Substitutions in a minibinder against a bacterial oxidoreductase

The target was a bacterial SDR family NAD(P)-dependent oxidoreductase.

Target sequence, possibly one domain of the protein: MNAPSRTAIITGAGSGVGRAAALALHSEGYAVTLAGRREKTLEETATLASSSGERTLVIPTDVTDAGSVRKPV

Starting binder sequence: QEKKGKLSLPFNLFEGGGNFEIYIFPPKVNESMVKEVFRILRKAFKTFLKENGFSEEEIEEKLKKFDKIFYIIFKKIFYQ

In silico complex, binder last:
């Protein structure tokens, strides 16, 4: 199935346990939105999850966009 | 009892990778989905700890803390 039934937003997804959690959820078929302060590390996580960018979205999150992290679509 | 579709898992893991939060957004959240997410995250956390050189004793201790946090979160979601 190409349409994910579940979506996750992970903050701190650029490194550490947050990165590990994002990768694990992605490997189970979740669509993951990778949030954090540093776009480069978020992009690294996205690449580790899938070289094609499948089911990933990188959102560098500053304090000004807290609302967009809380509620996708 | 059905809950609005958001699961928030805030973790403060000073030794393992700091703070992160996970938000899950299906049309609704039920107990089986939350348990499935917990299992996935627990496995990821265990693998992370092994790869970062924590001893088996340290891993067991941190997984016990992880399990406690999940129980608290699970009660908050479903048992207010």
């Amino acid at each position: 199935m190409n349409a994910p039934s579940r979506t996750a937003i992970i903050t701190g997804a650029g490194s550490g346990v947050g990165r590990a959690a994002a990768l694990a959820l992605h490997s189970e078929g979740y669509a993951v939105t990778l949030a954090g302060r540093r776009e480069k590390t978020l992009e690294e996580t996205a690449t580790l999850a899938s070289s094609s960018g499948e089911r990933t979205l990188v959102i560098p999150t500053d304090v000004t966009d807290a609302g967009s992290v809380r509620k996708p679509v | 009892q059905e809950k609005k579709g958001k699961l928030s898992l805030p973790f403060n893991l000073f030794e393992g990778g700091g703070n992160f939060e996970i938000y899950i957004f299906p049309p609704k959240v039920n107990e089986s989905m939350v348990k499935e997410v917990f299992r996935i995250l627990r496995k990821a956390f265990k693998t992370f700890l092994k790869e970062n050189g924590f001893s088996e004793e340290e891993i067991e201790e941190k997984l016990k803390k992880f399990d406690k946090i999940f129980y608290i979160i699970f009660k908050k979601i479903f048992y207010q």

All structures and binding effects described here were computed rather than measured.

The first mutant changed the binder's tyrosine 23 to arginine, methionine 33 to tryptophan, isoleucine 40 to valine and leucine 41 to methionine. Predicted affinity was far lower. Binder Tyr23 had paired its strand backbone with target Ile9, while helix residues Ile40 and Leu41 had shared target Leu25. The mutant could not be placed reliably on the target, leaving the cause unclear.

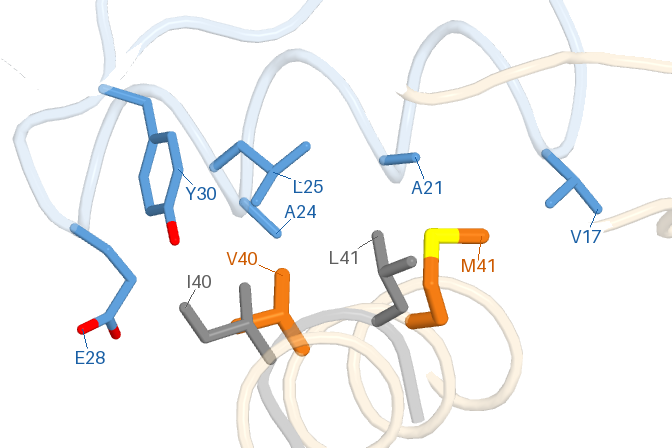
Isoleucine 40 to valine and leucine 41 to methionine, with old side chains gray, new ones orange, and target residues, including Ala21, Leu25 and Glu28, blue. In every panel, a dashed line is a polar contact in that particular model; only those that persist from model to model count as bonds in the text.

Changing leucine 49 to tryptophan, in the binder's first helix, made computed binding go up. The leucine had made no lasting contact, whereas the larger tryptophan grazed target Val17, perhaps extending the nonpolar interface. Binder Phe45 also gained contact with target Ala21, although binder Ile22 lost target Leu25. This mutant became the parent sequence, the base for further substitutions.

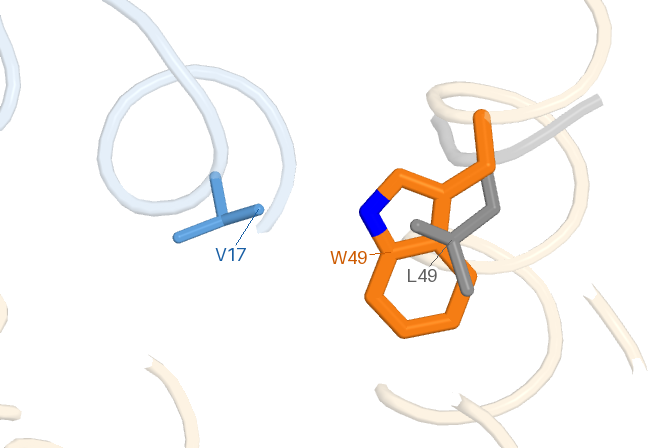
Leucine 49 to tryptophan, beside target Val17.

The next mutant combined isoleucine 22 to valine, phenylalanine 25 to methionine, leucine 41 to isoleucine and phenylalanine 48 to leucine. Computed binding went down sharply. These positions lost their packing against target Ile10, Ile9, Leu25 and Gly16, respectively. That suggested a looser fit along both strand and helix, though no single substitution could be blamed.

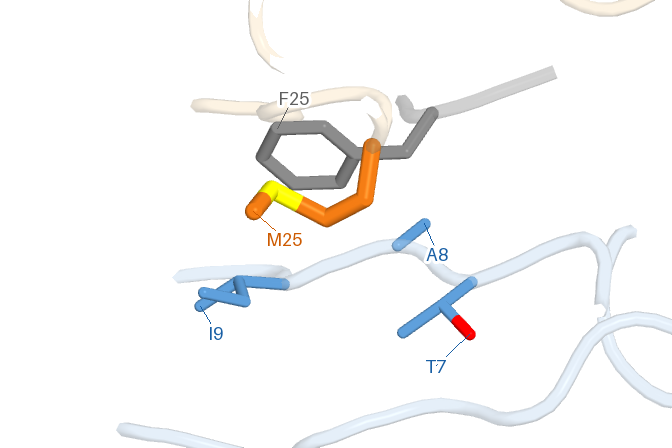
Phenylalanine 25 to methionine, with target Thr7, Ala8 and Ile9.

With phenylalanine 48 to isoleucine alone, predicted affinity was much lower. The ring had covered target Gly16, Val17 and Ala20, and isoleucine retained only Ala20. Isoleucine branches right next to the backbone, a shape that may have fitted poorly at this helix position.

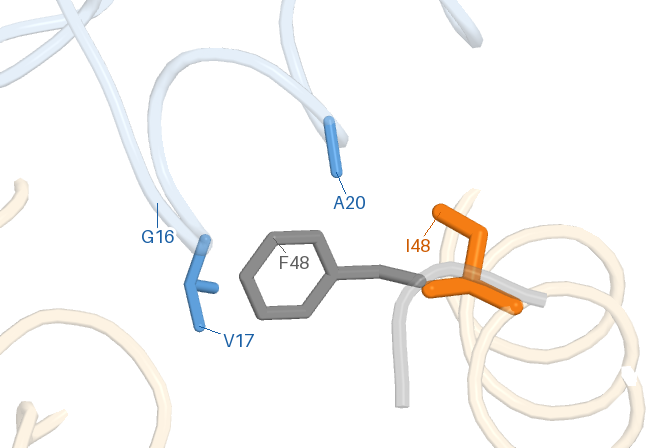
Phenylalanine 48 to isoleucine, with target Gly16, Val17 and Ala20.

Glutamate 15 to tryptophan, asparagine 19 to lysine, phenylalanine 25 to leucine and alanine 44 to tryptophan together sent computed binding far down. No dependable bound structure emerged. Binder Ala44 had sat close to target Ala20 and Ala24, so tryptophan might have crowded the helices, but its effect could not be separated from the loop and strand substitutions.

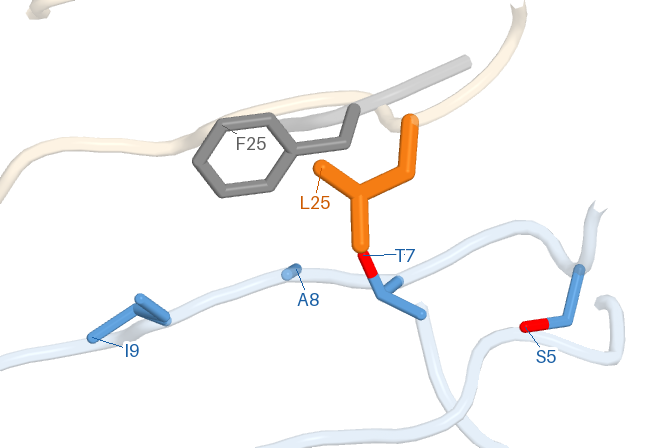
Phenylalanine 25 to leucine, with the mutant overlaid on the parent's pose near target Thr7 and Ile9.

Predicted affinity was lower after changing methionine 33 to glutamate in the first helix. Methionine had only brushed target Arg6, while glutamate packed against it and formed a salt bridge. The contacts did not explain the decline, but exposed salt bridges often contribute little, since both charges must give up some contact with water.

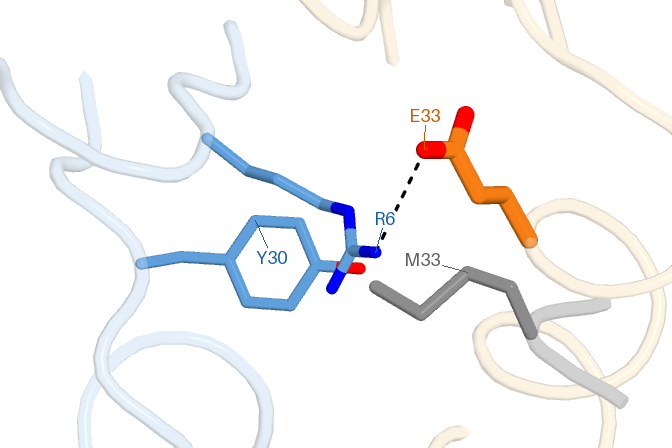
Methionine 33 to glutamate, with target Arg6 and Tyr30.

Proline 26 to alanine, in the binder's second strand, gave higher predicted affinity. Proline had made no consistent contact, whereas alanine lightly touched target Ser5 and Arg6, and binder Trp49 now settled against target Val17. Proline restricts the backbone and lacks an amide hydrogen, so its removal may have allowed a more regular strand. Ala26 joined Trp49 in the parent sequence.

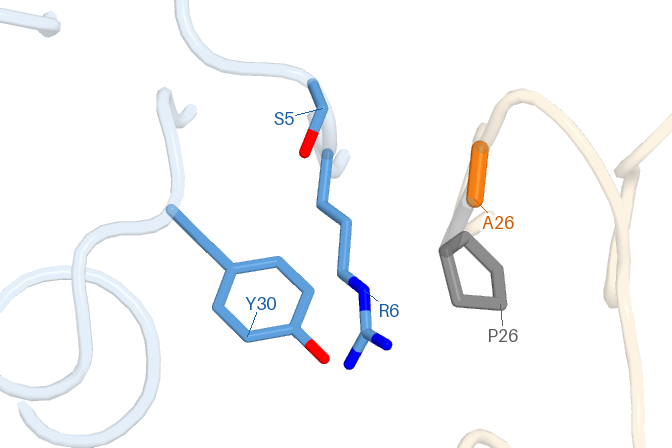
Proline 26 to alanine, with target Ser5, Arg6 and Tyr30.

Changing isoleucine 40 to aspartate drove computed binding steeply down. From the binder's helix, isoleucine had lain against target Ala24, Leu25 and Glu28. Aspartate kept only Glu28, bringing negative charges together. Lost nonpolar packing and repulsion probably both contributed.

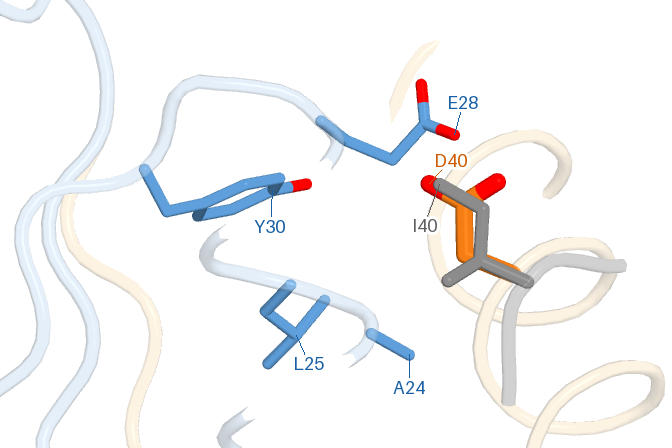
Isoleucine 40 to aspartate, with target Ala24, Leu25, Glu28 and Tyr30.

Another mutant carried tyrosine 23 to isoleucine, isoleucine 24 to asparagine, phenylalanine 25 to leucine and isoleucine 40 to tryptophan. Its predicted affinity was far lower, and its position on the target was uncertain. Binder Ile24 had nestled among target Ala8, Leu25 and Tyr30. A polar group there, or a bulky ring at binder position 40, could have disrupted this nonpolar patch, but neither was tested alone.

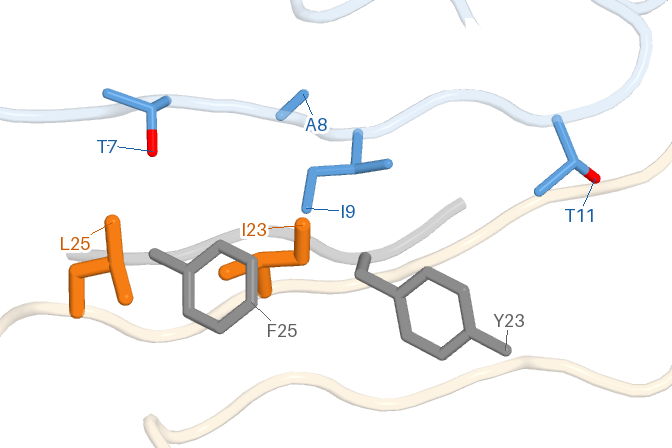
Phenylalanine 25 to leucine and tyrosine 23 to isoleucine, overlaid on the parent's pose near target Thr7, Ile9 and Thr11.

Isoleucine 24 to leucine left computed binding about the same. Leucine made only light contact with target Thr7, Ala8 and Tyr30, but binder Ile22 picked up target Leu25 and binder Met33 reached target Tyr30, possibly compensating. The parent sequence kept isoleucine.

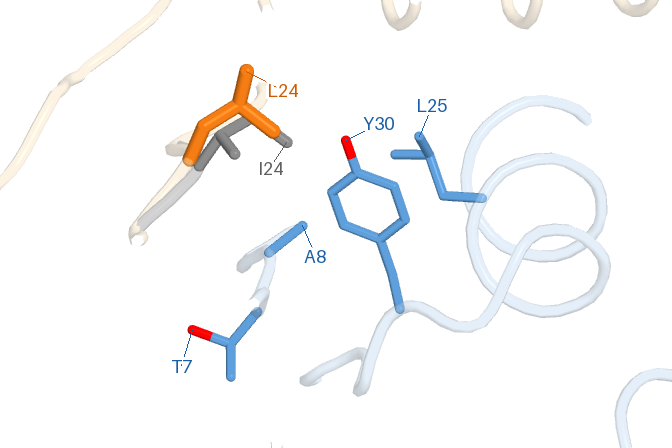
Isoleucine 24 to leucine, with target Thr7, Ala8, Leu25 and Tyr30.

Predicted affinity was essentially unchanged by phenylalanine 48 to asparagine, which was not kept. Asparagine lost target Gly16 but held Val17 and Ala20. An aromatic ring was apparently dispensable here, and isoleucine's earlier penalty may have reflected its shape and its loss of target Val17.

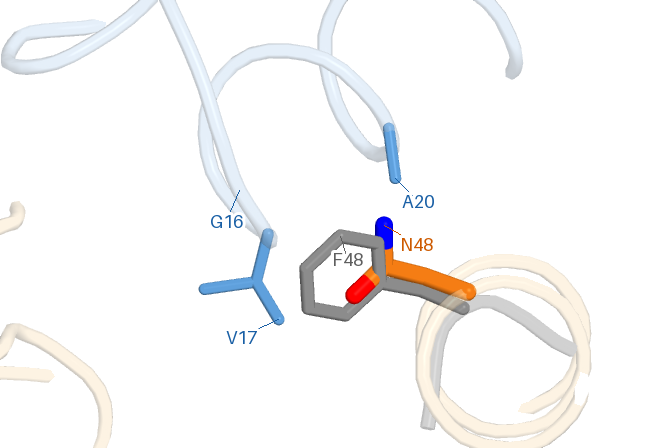
Phenylalanine 48 to asparagine, with target Gly16, Val17 and Ala20.

The next mutant combined phenylalanine 20 to leucine, glutamate 21 to phenylalanine, phenylalanine 25 to leucine and phenylalanine 48 to glutamate. Computed binding went up, and all four entered the parent sequence. Binder Phe21 preserved the backbone hydrogen bonding to target Thr11 and added packing against it, while binder Asn19 gained a hydrogen bond to the same residue. Binder Glu48 still covered target Gly16, Val17 and Ala20, plausibly using its methylene groups.

There were losses too. In the binder's loop, Leu20 touched target Val17 and Gly18 more lightly than phenylalanine had, and binder Leu25 gave up target Ile9 while staying paired with target Thr7. The gains around target Thr11 may have outweighed these, but no substitution could be credited individually.

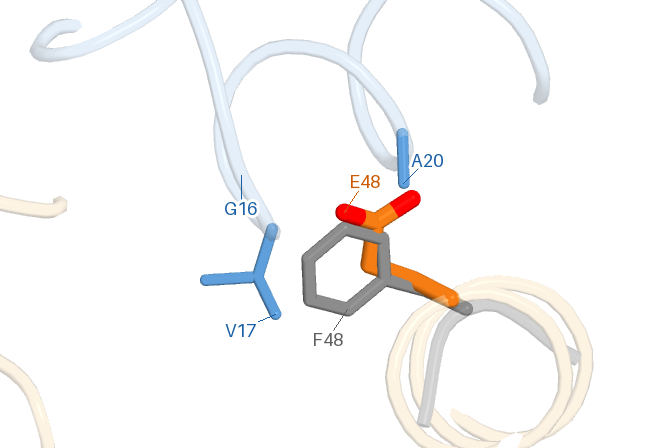
Phenylalanine 48 to glutamate, with target Gly16, Val17 and Ala20.

Leucine 20 to serine, isoleucine 22 to methionine, leucine 25 to tyrosine and proline 27 to glutamine together gave much lower predicted affinity. In the binder's loops, Ser20 lost touch with target Val17 and Gly18, and Gln27 only skimmed target Ser5, where proline had packed. Binder Phe21, Leu41 and Phe45 also lost packing. New contacts, including binder Met22 with target Leu25 and binder Tyr25 with target Ile9, evidently did not compensate.

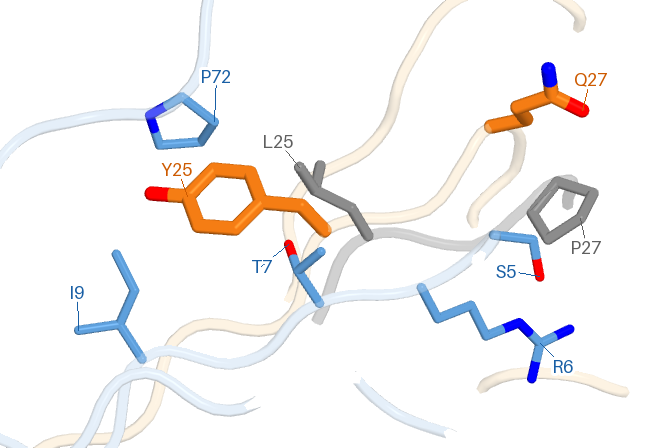
Leucine 25 to tyrosine and proline 27 to glutamine, with target residues including Ser5, Thr7 and Ile9.

Computed binding held roughly steady on changing glutamate 48 to aspartate. The shorter acid still reached target Gly16, Val17 and Ala20, consistent with this position accepting polar side chains that preserve the packing. Glutamate stayed in the parent sequence.

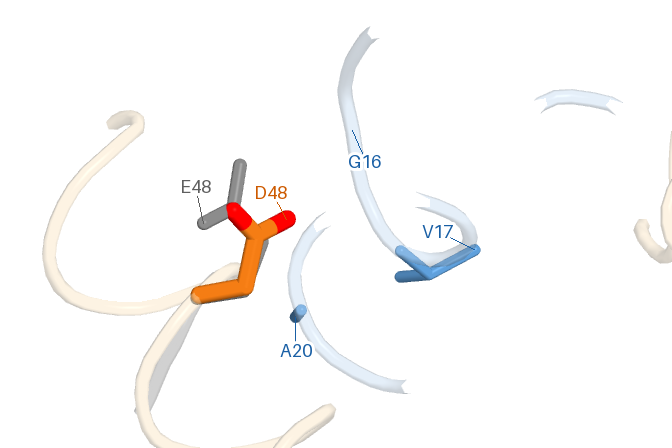
Glutamate 48 to aspartate, with target Gly16, Val17 and Ala20.

With asparagine 19 to leucine, isoleucine 40 to methionine, phenylalanine 45 to leucine and glutamate 48 to glutamine, computed binding went far down. In the parent sequence, Ile40 had rested on target Ala24 and Glu28, and binder Phe45 on target Val17 and Ala21. Reshaping both may have spoiled the fit between helices, but there was no trustworthy model of the complex to confirm this.

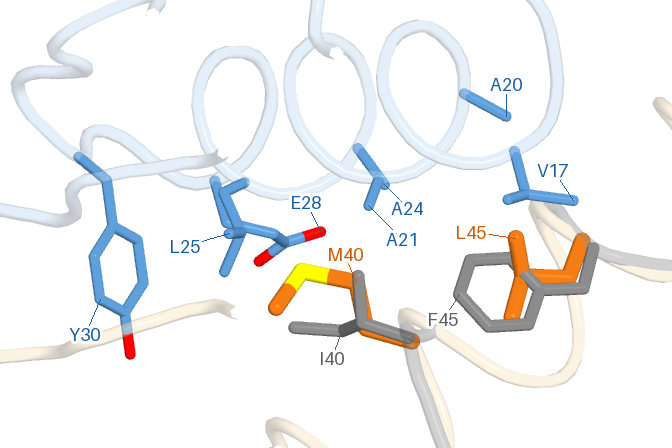
Isoleucine 40 to methionine and phenylalanine 45 to leucine, with target residues including Val17, Ala21, Ala24 and Glu28.

Lysine 75 to leucine made no appreciable difference to predicted affinity and was not retained. The position lay in the binder's second helix, where neither side chain made sustained contact with the target.

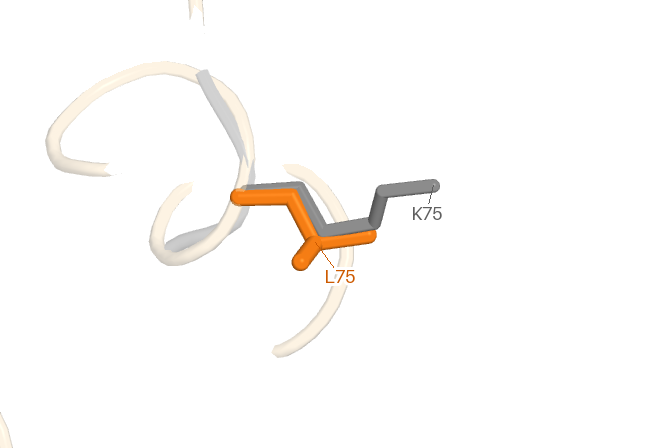
Lysine 75 to leucine, with no target residue near enough to show.

After changing leucine 25 to methionine, predicted affinity was about level, and the parent sequence kept leucine. Both residues hydrogen bonded to target Thr7 backbone to backbone, an interaction that needs no particular side chain.

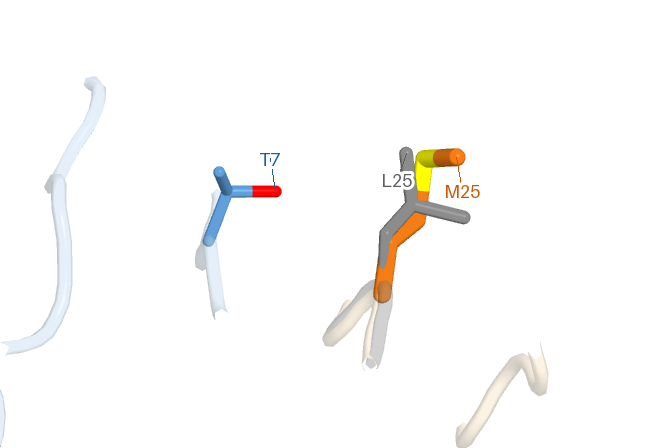
Leucine 25 to methionine, beside target Thr7.

A mutant with leucine 20 to isoleucine, isoleucine 24 to leucine, glutamate 36 to valine and valine 37 to isoleucine had far lower predicted affinity. Binder Val36 lost the salt bridge to target Arg6, binder Leu24 no longer packed against target Tyr30, and binder Phe21 lost its packing on target Thr11. Closer contacts from binder Ile20 and Ile37, and the removal of a negative charge near target Glu28, did not make up the difference. The missing salt bridge was a plausible cause, though it was not isolated.

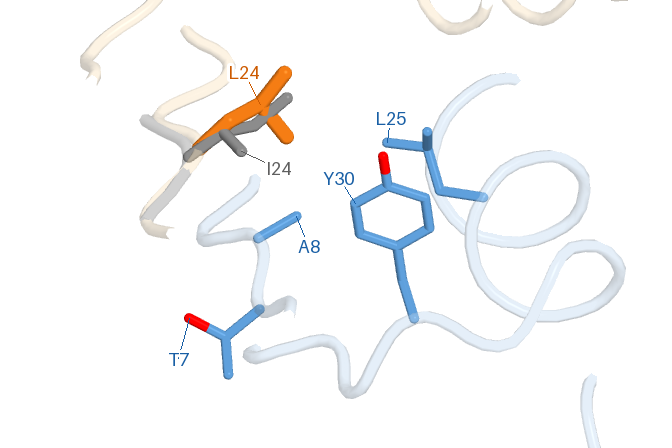
Isoleucine 24 to leucine, with target Thr7, Ala8, Leu25 and Tyr30.

The best design overall carried Leu20, Phe21, Leu25, Ala26, Glu48 and Trp49, and its predicted affinity was far higher than that of the starting binder. Its interface was modelled with confidence.

Final binder sequence: QEKKGKLSLPFNLFEGGGNLFIYILAPKVNESMVKEVFRILRKAFKTEWKENGFSEEEIEEKLKKFDKIFYIIFKKIFYQ

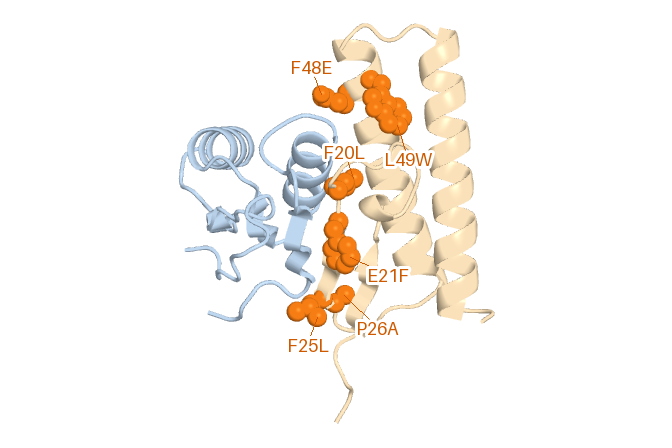
The final complex, with the target pale blue, the binder pale orange and side chains that differ from the start as orange spheres.

The predictions favored a binder that paired a strand with the target's strand and laid a helix against its helix. Binder positions 21, 23 and 25 made backbone hydrogen bonds to target Thr11, Ile9 and Thr7. In the best design, aromatic rings at 21 and 23 added packing, and isoleucines at 22 and 24 covered target Ile10, Ala8 and Tyr30. Leucine and methionine served equally at binder position 25, and alanine was preferred to proline at 26.

Along the binder's helix, the favored arrangement set nonpolar Ile40, Leu41 and Phe45, with small Ala44, against the target face running from Val17 to Glu28. Binder Trp49 added cover over target Val17, and binder Glu36 paired with target Arg6. Binder position 48 accepted phenylalanine, asparagine, glutamate or aspartate, each reaching target Val17 and Ala20.

The clearest things to avoid, judged by computed binding for single substitutions, were aspartate at binder position 40, isoleucine at 48 and glutamate at 33. Binder positions 22, 23, 36, 41, 44 and 45 changed only in combinations that fared poorly, so the predictions favored keeping them without showing that each was essential.